# Side-chain changes in a minibinder against a winged helix-turn-helix regulator

The target was a winged helix-turn-helix transcriptional regulator from Actinomycetes: MTSEELLAVLAAVGHAQRLRIIAELSGGRMYVSELARRLGVSRPLLYMHLERLEKAGLVAGNLELSEDGKALKYFELAPFDLHVNIDTILAAVRADEAADDAAPSERAGGEAPADRQGPEDVKGKRT

The starting design was a helical minibinder of 64 residues: SRRLEEVYDIAESAMDRGASNDEALETMFQAFEKKKKQGYMPDDEELREFYLDAREEYEKMKNQ

Co-folded model of the target and the binder:
């Protein structure tokens, strides 16, 4: 898991409303209209939250056609088990460095996390 | 979709700064309308219906 992937998952669960959405879906799949009603959240903001969760792989959306041919969308939990500790963080930073070594660009973005400690098994520099 | 990502980012940033859900919805609606006027939003039926639903939902929240 890269740092970008870890940050996306943490950002997805790092919002109180998105935790409530996950809790609601724990009881089974649900249409967006019912989710919005249960949570007291407008549908546009709910779609924003659901997209964040879906891009992080925490929920999955599906489209169904009504009898009239209108699209109805529902969501359900995707299986996930998230462990975040120092080993998770070090693994993410090391994955970034492996990608940078394969593409020898010194510019990895505006963020420059460095994790060089003790043994120099891994190049921790990204400038 | 990526077409809405910037609009979503603007709304979420407002919430991060302490905006209420109603204020974030207004910010999202205004950002969407700005993109539409600039021609950056696709002119497809689904996105237009999403915008009209957002406008209606915002008006309902203001009246509660």
């Amino acid at each position: 898991m890269t740092s970008e992937e870890l940050l996306a998952v943490l950002a997805a669960v790092g919002h109180a409303q998105r935790l409530r959405i996950i809790a609601e879906l724990s009881g089974g799949r649900m249409y967006v209209s019912e989710l919005a009603r249960r949570l007291g959240v407008s549908r546009p903001l709910l779609y924003m939250h659901l997209e964040r969760l879906e891009k992080a792989g925490l929920v999955a959306g599906n489209l169904e056609l009504s009898e009239d041919g209108k699209a109805l969308k529902y969501f359900e939990l995707a299986p996930f088990d998230l462990h975040v500790n120092i080993d998770t963080i070090l693994a993410a930073v090391r994955a970034d460095e492996a990608a940078d070594d394969a593409a020898p660009s010194e510019r990895a973005g505006g963020e420059a996390p460095a994790d060089r400690q003790g043994p120099e098994d891994v190049k921790g520099k990204r400038t | 979709s990526r077409r809405l990502e910037e609009v979503y980012d603007i709304a979420e940033s407002a919430m991060d700064r302490g905006a209420s859900n109603d204020e974030a919805l207004e910010t999202m609606f205004q950002a969407f309308e700005k993109k539409k006027k600039q021609g950056y939003m696709p002119d497809d039926e689904e996105l237009r219906e999403f915008y009209l639903d957002a406008r209606e939902e915002y008006e309902k929240m203001k009246n509660q």

The site was largely helical, with target residues P44, L45, Y47 and M48 offering a nonpolar surface among the charged R18, R43, E51, R52 and K55. The binder's first helix supplied Y8 and the acidic E5, D9 and E12, while its second and third helices gathered around target P44. All structures and binding effects described here were predicted by computation, not measured in a laboratory. Each variant was compared with the parent sequence, meaning the best design up to that point.

## 1. E5F and D9S

In the binder's first helix, E5 formed a salt bridge with target K55, and D9 formed one with target R52. Changing them to phenylalanine and serine lowered predicted affinity, and the variant was not kept. It could not be placed reliably on the target. Removing two charge pairs was a plausible cause, though their separate contributions were unknown.

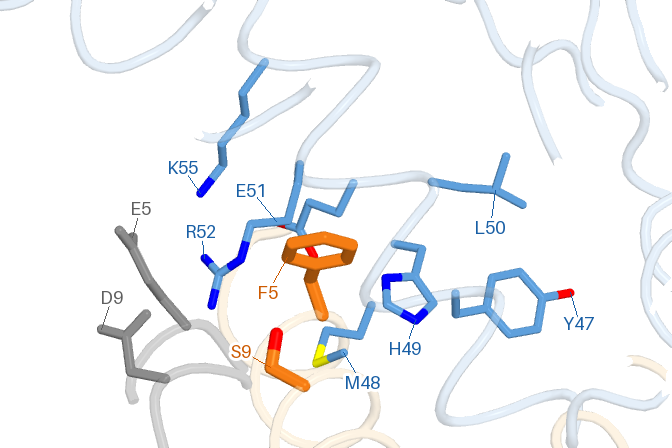
E5F and D9S laid onto the parent's pose near target R52 and K55, with old side chains gray, new ones orange and target residues blue. These views use one predicted model apiece and draw its polar contacts as dashes; the text follows the consensus of the predictions, so the two can differ.

## 2. E57L

Binder E57, in the third helix, lay against target S42 and P44. With leucine there, computed binding went down, so glutamate stayed. No dependable binding arrangement emerged. This edge of the site may have suited an acidic side chain because target R43 was nearby.

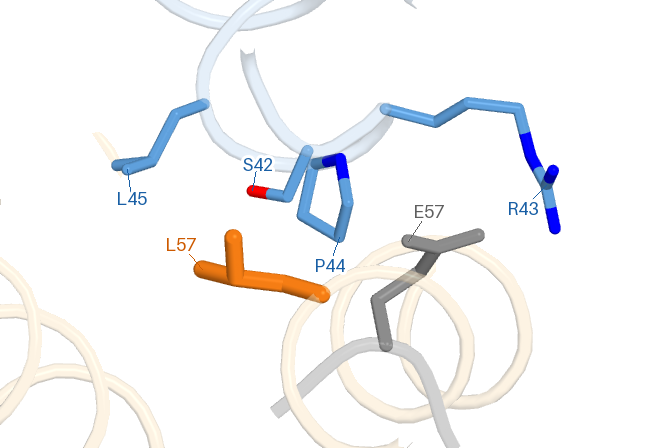
E57L laid onto the parent's pose beside target S42, R43, P44 and L45.

## 3. A54M

The small A54 of the binder's third helix touched target P44. Its replacement by methionine gave a predicted gain, and this variant became the parent sequence. M54 met the same proline, while binder E57 lost contact with target S42. The longer, flexible side chain probably covered the nonpolar proline ring more fully than a methyl group could.

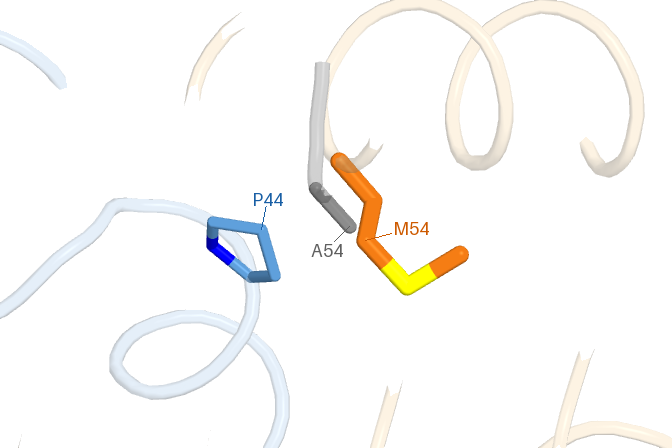
A54M next to target P44.

## 4. M15L and N21D

Binder M15, in the first helix, rested against target L45, and N21, in the second, touched target V41 and L45. The change to leucine and aspartate was computed to be favorable, and both were carried forward.

L15 only grazed target H15, M48 and H49, and D21 retained the L45 contact. Elsewhere, binder Y8 reached target Y47 and E57 regained target S42, although A24 loosened from target L45 and E57 lost a salt bridge to target R43. Added negative charge may have suited this arginine-rich site, but neither change could be credited alone.

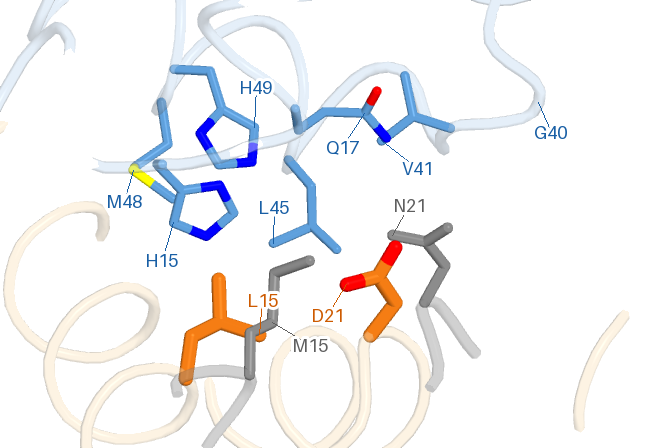
M15L and N21D among target H15, V41, L45, M48 and H49.

## 5. A24L and F50K

A24, in the binder's second helix, now only brushed target L45, while F50, in the third, lay against target P44 and Y47. Predicted affinity was higher with leucine at 24 and lysine at 50, and the pair entered the parent sequence.

L24 settled against target L45, binder A11 and M28 gained contact with target M48, and L15 engaged target H15. K50 still touched target Y47 but sat near the like charge of target K73. Better filling of the nonpolar interface by leucine was a reasonable explanation, although the two changes were not separated.

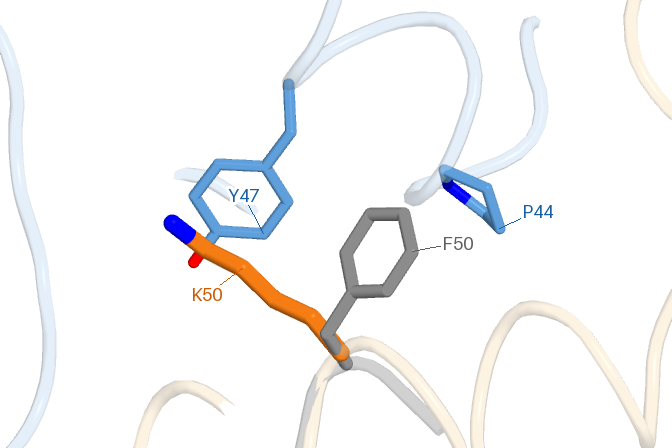
F50K beside target P44 and Y47.

## 6. L15A and K50R

Binder L15 leaned on target H15, and K50 lay along target Y47. Substituting alanine and arginine, respectively, produced a large predicted loss, and the variant was dropped. R50 kept the tyrosine contact, but A15 had no lasting partner. The hydrogen bond from binder D16 to target H15 also disappeared, as did contacts from binder A11 to target M48 and M28 to target L45. Shortening residue 15 may have loosened this region, though arginine could also have contributed.

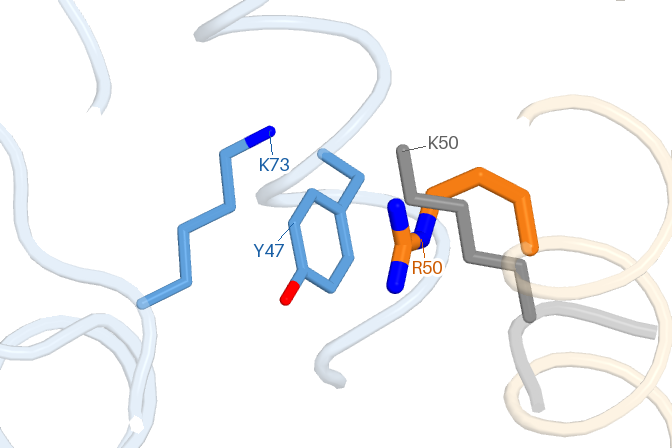
K50R near target Y47 and K73.

## 7. Y8K

The ring of binder Y8 spanned target Y47, M48 and E51. Lysine in its place was expected to reduce affinity sharply, and tyrosine was retained. The model found no reliable position for the variant. Although lysine might in principle have paired with target E51, its narrow chain probably could not replace the broad aromatic surface.

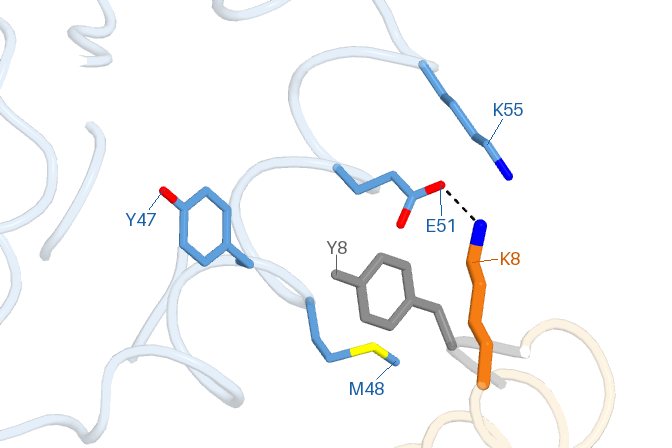
Y8K with target Y47, M48, E51 and K55.

## 8. D21N and L24A

Binder D21 and L24 both touched target L45. When they were returned to the starting asparagine and alanine, computed binding fell steeply, so the parent sequence stood. Both still reached L45, and binder E57 gained a salt bridge to target R43. However, binder L15 and D16 let go of target H15, and A11 left target M48. The second-helix residues may have helped seat the first helix, through charge, bulk or both.

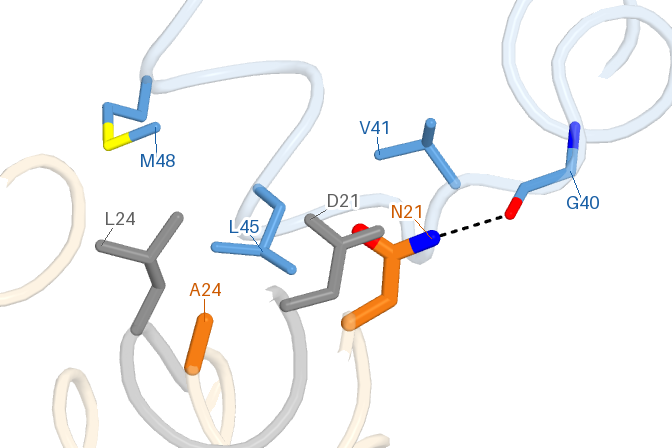
D21N and L24A near target G40, V41, L45 and M48.

## 9. E5L and L24F

This variant placed leucine at binder E5, the partner of target K55, and phenylalanine at L24, the neighbor of target L45. The combination was computed to be strongly unfavorable and was discarded. L5 made no persistent contact, whereas F24 spread across target P44, L45 and M48. The binder shifted, losing its hold on target H15 and the contact between its Y8 and target Y47. Either the missing salt bridge or the bulkier ring could have been responsible.

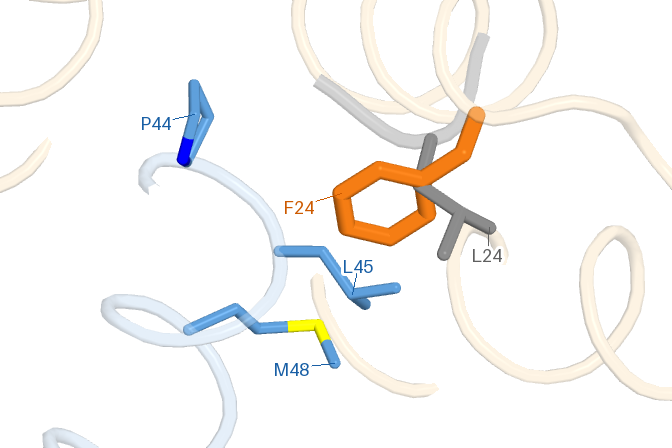
L24F near target P44, L45 and M48, with the parent binder laid onto the new pose.

## 10. E5Q and L15M

Binder E5, paired with target K55, became neutral glutamine, and L15, against target H15, reverted to methionine. Predicted affinity was much lower, and neither change was kept. Q5 merely skimmed target E51, R52 and K55. M15 reached target H15, M48 and H49, but binder D16 lost its hydrogen bond and A11 its contact with target M48. Methionine's wider reach evidently did not compensate, and it may itself have disturbed its neighbors.

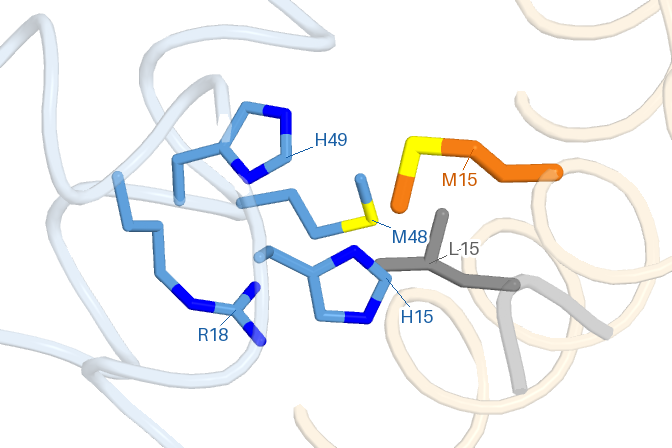
L15M among target H15, R18, M48 and H49.

## 11. A11R

Binder A11 sat against target M48, midway along the first helix. Arginine there brought a large predicted loss and was rejected. The placement of the binder became uncertain. A long, positively charged side chain probably had little room in a space that suited a methyl group, and it may also have been repelled by target R52.

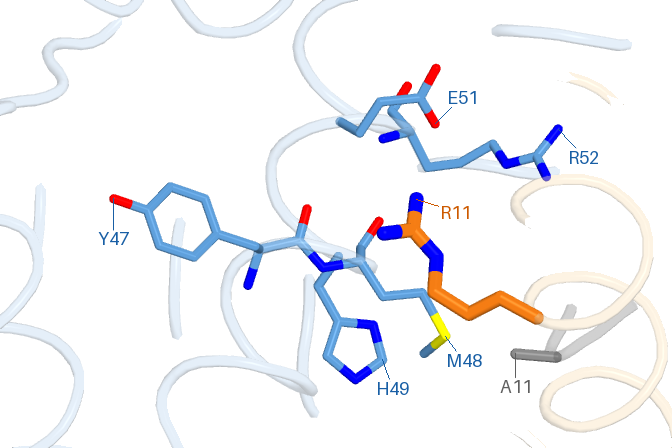
A11R laid onto the parent's pose near target M48, H49, E51 and R52.

## 12. L24W

Binder L24, in contact with target L45, was enlarged to tryptophan. Computed binding dropped markedly, leaving leucine in the parent sequence. No trustworthy model of the complex was obtained. Tryptophan is also hydrophobic, so the likely difficulty was the size and rigidity of its double ring.

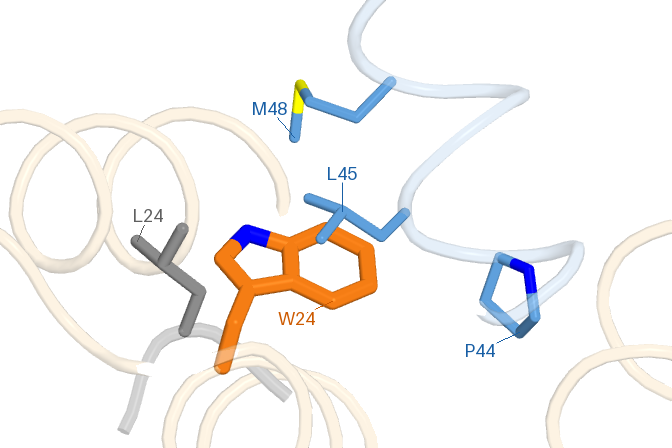
L24W beside target P44, L45 and M48.

## 13. L15N

Asparagine, similar in size to leucine but polar, replaced binder L15 where it met target H15. The change was expected to reduce affinity greatly and was not adopted. N15 both touched the histidine and formed a hydrogen bond with it, but the bond from binder D16 was lost. So were the contact from binder A11 to target M48 and the salt bridge from binder E46 to target K73. The new hydrogen bond apparently only displaced an existing one, at the cost of leucine's nonpolar surface.

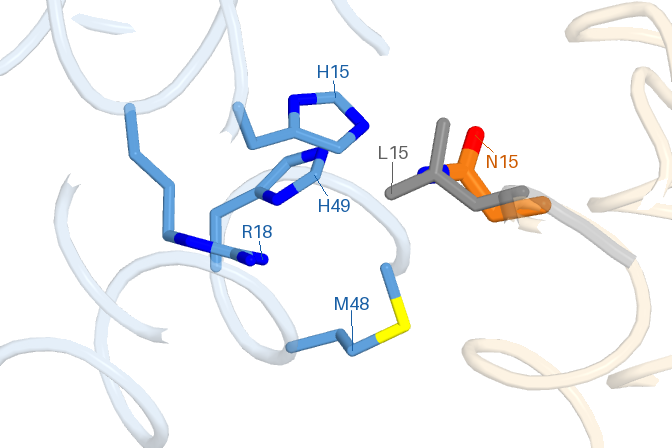
L15N with target H15, R18, M48 and H49.

## 14. E12K

Binder E12 formed salt bridges with both target R18 and R52. Reversing its charge with lysine was computed to be highly unfavorable, so glutamate remained. The variant had no well-defined position on the target. Two attractions had presumably been exchanged for repulsion between lysine and the arginines.

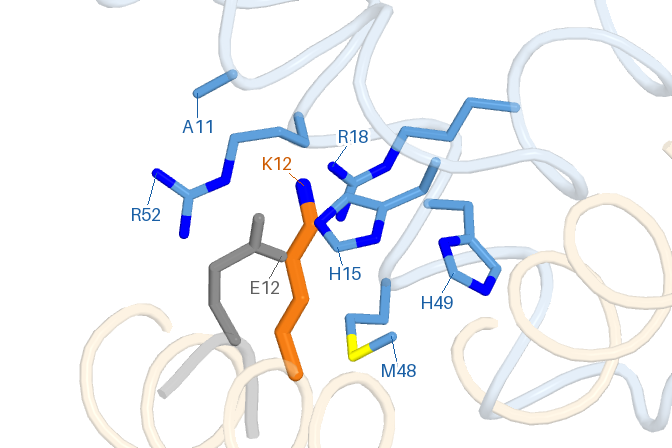
E12K laid onto the parent's pose near target H15, R18 and R52.

## 15. L24F

Phenylalanine was introduced alone at binder L24, next to target L45. Predicted affinity was far lower, and the parent sequence was unchanged. As in variant 9, F24 touched target P44, L45 and M48 and the binder moved. Binder Y8 lost target Y47, A11 lost target M48, and D16 lost its hydrogen bond to target H15. The ring thus sufficed for a large predicted loss without E5L, probably by wedging the first helix out of place.

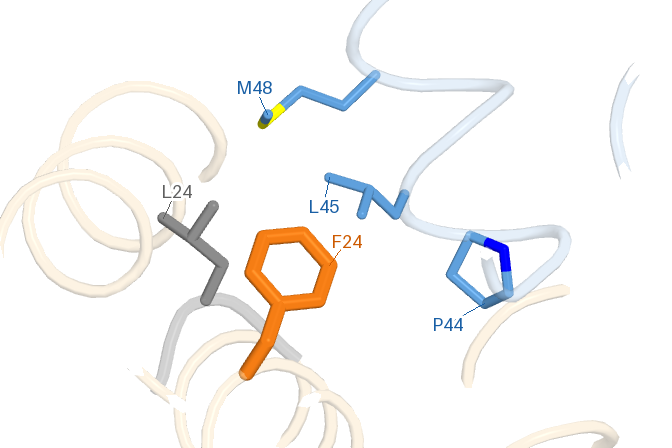
L24F against target P44, L45 and M48.

## 16. Y8Q and K50T

Binder Y8 covered target Y47, M48 and E51, and K50 also touched target Y47. With glutamine at 8 and threonine at 50, computed binding went down substantially, and the variant was set aside. It could not be positioned with any certainty. Both changes reduced the surface available to target Y47. The result agreed with the apparent need for a ring seen with Y8K, although threonine's share was unresolved.

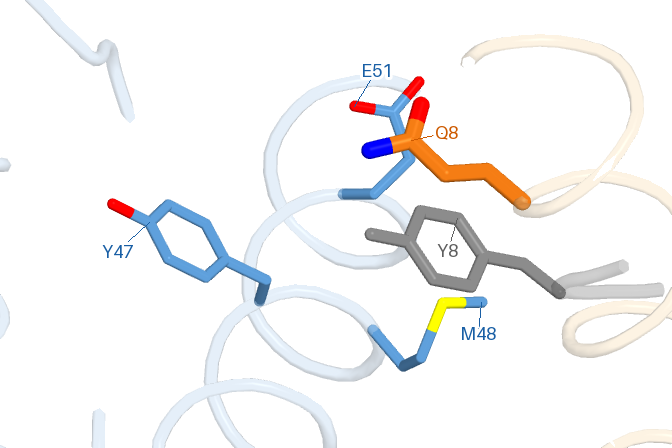
Y8Q beside target Y47, M48 and E51.

## 17. E45P

Binder E45, in the third helix, had no regular contact with the target. Changing it to proline left predicted affinity essentially unchanged, and the parent sequence was retained. P45 likewise stayed clear of the target, while binder E49 gained a salt bridge to target R43. Proline often disrupts helices, but it may have been tolerated here near the start of one.

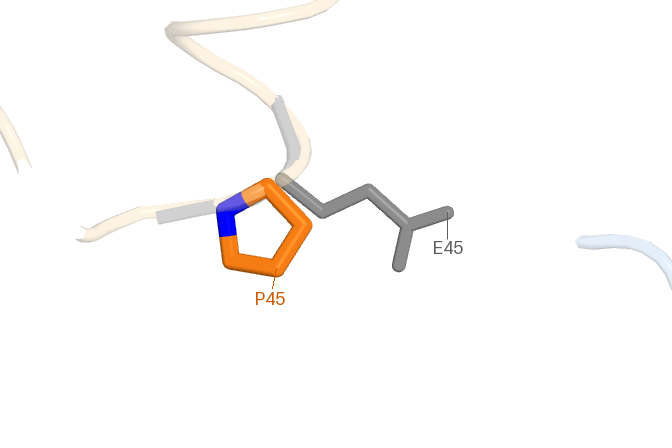
E45P, with no target residue close enough to be drawn.

## The final design and what the target favored

The best design overall was variant 5, which carried M15L, N21D, A24L, F50K and A54M. Its interface was modelled with confidence, and its predicted affinity was far higher than that of the starting design.

Final sequence: SRRLEEVYDIAESALDRGASDDELLETMFQAFEKKKKQGYMPDDEELREKYLDMREEYEKMKNQ

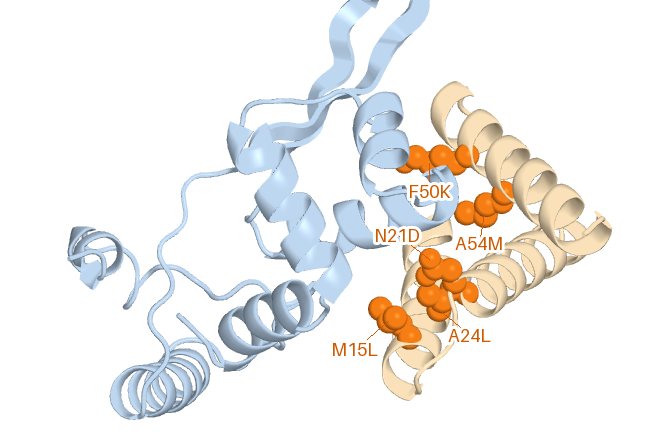
The final complex, with the target pale blue, the binder pale orange and the side chains that differ from the start shown as orange spheres.

The predictions favored a closely fitted nonpolar center. On the binder, this meant aromatic Y8 across target Y47 and M48, small A11 against M48, leucine at 24 against L45, and methionine at 54 over P44, supported by binder L25 and M28. Leucine was also preferred at binder position 15, with its neighbor D16 hydrogen-bonded to target H15.

Around this center, the models favored acidic binder residues, most clearly E12 between target R18 and R52, and E57 beside target S42 and P44. Binder E5, D9, E46 and D53 paired with target K55, R52, K73 and R43, respectively, though none was tested alone. D21 and K50 were likewise supported only in combination with other changes.

The changes to avoid, by these predictions, were positive charges at binder positions 8, 11 and 12, leucine at 57, asparagine at 15 and aromatic rings at 24. Extra contacts at one position were a poor exchange when they came with a weaker fit along the first helix.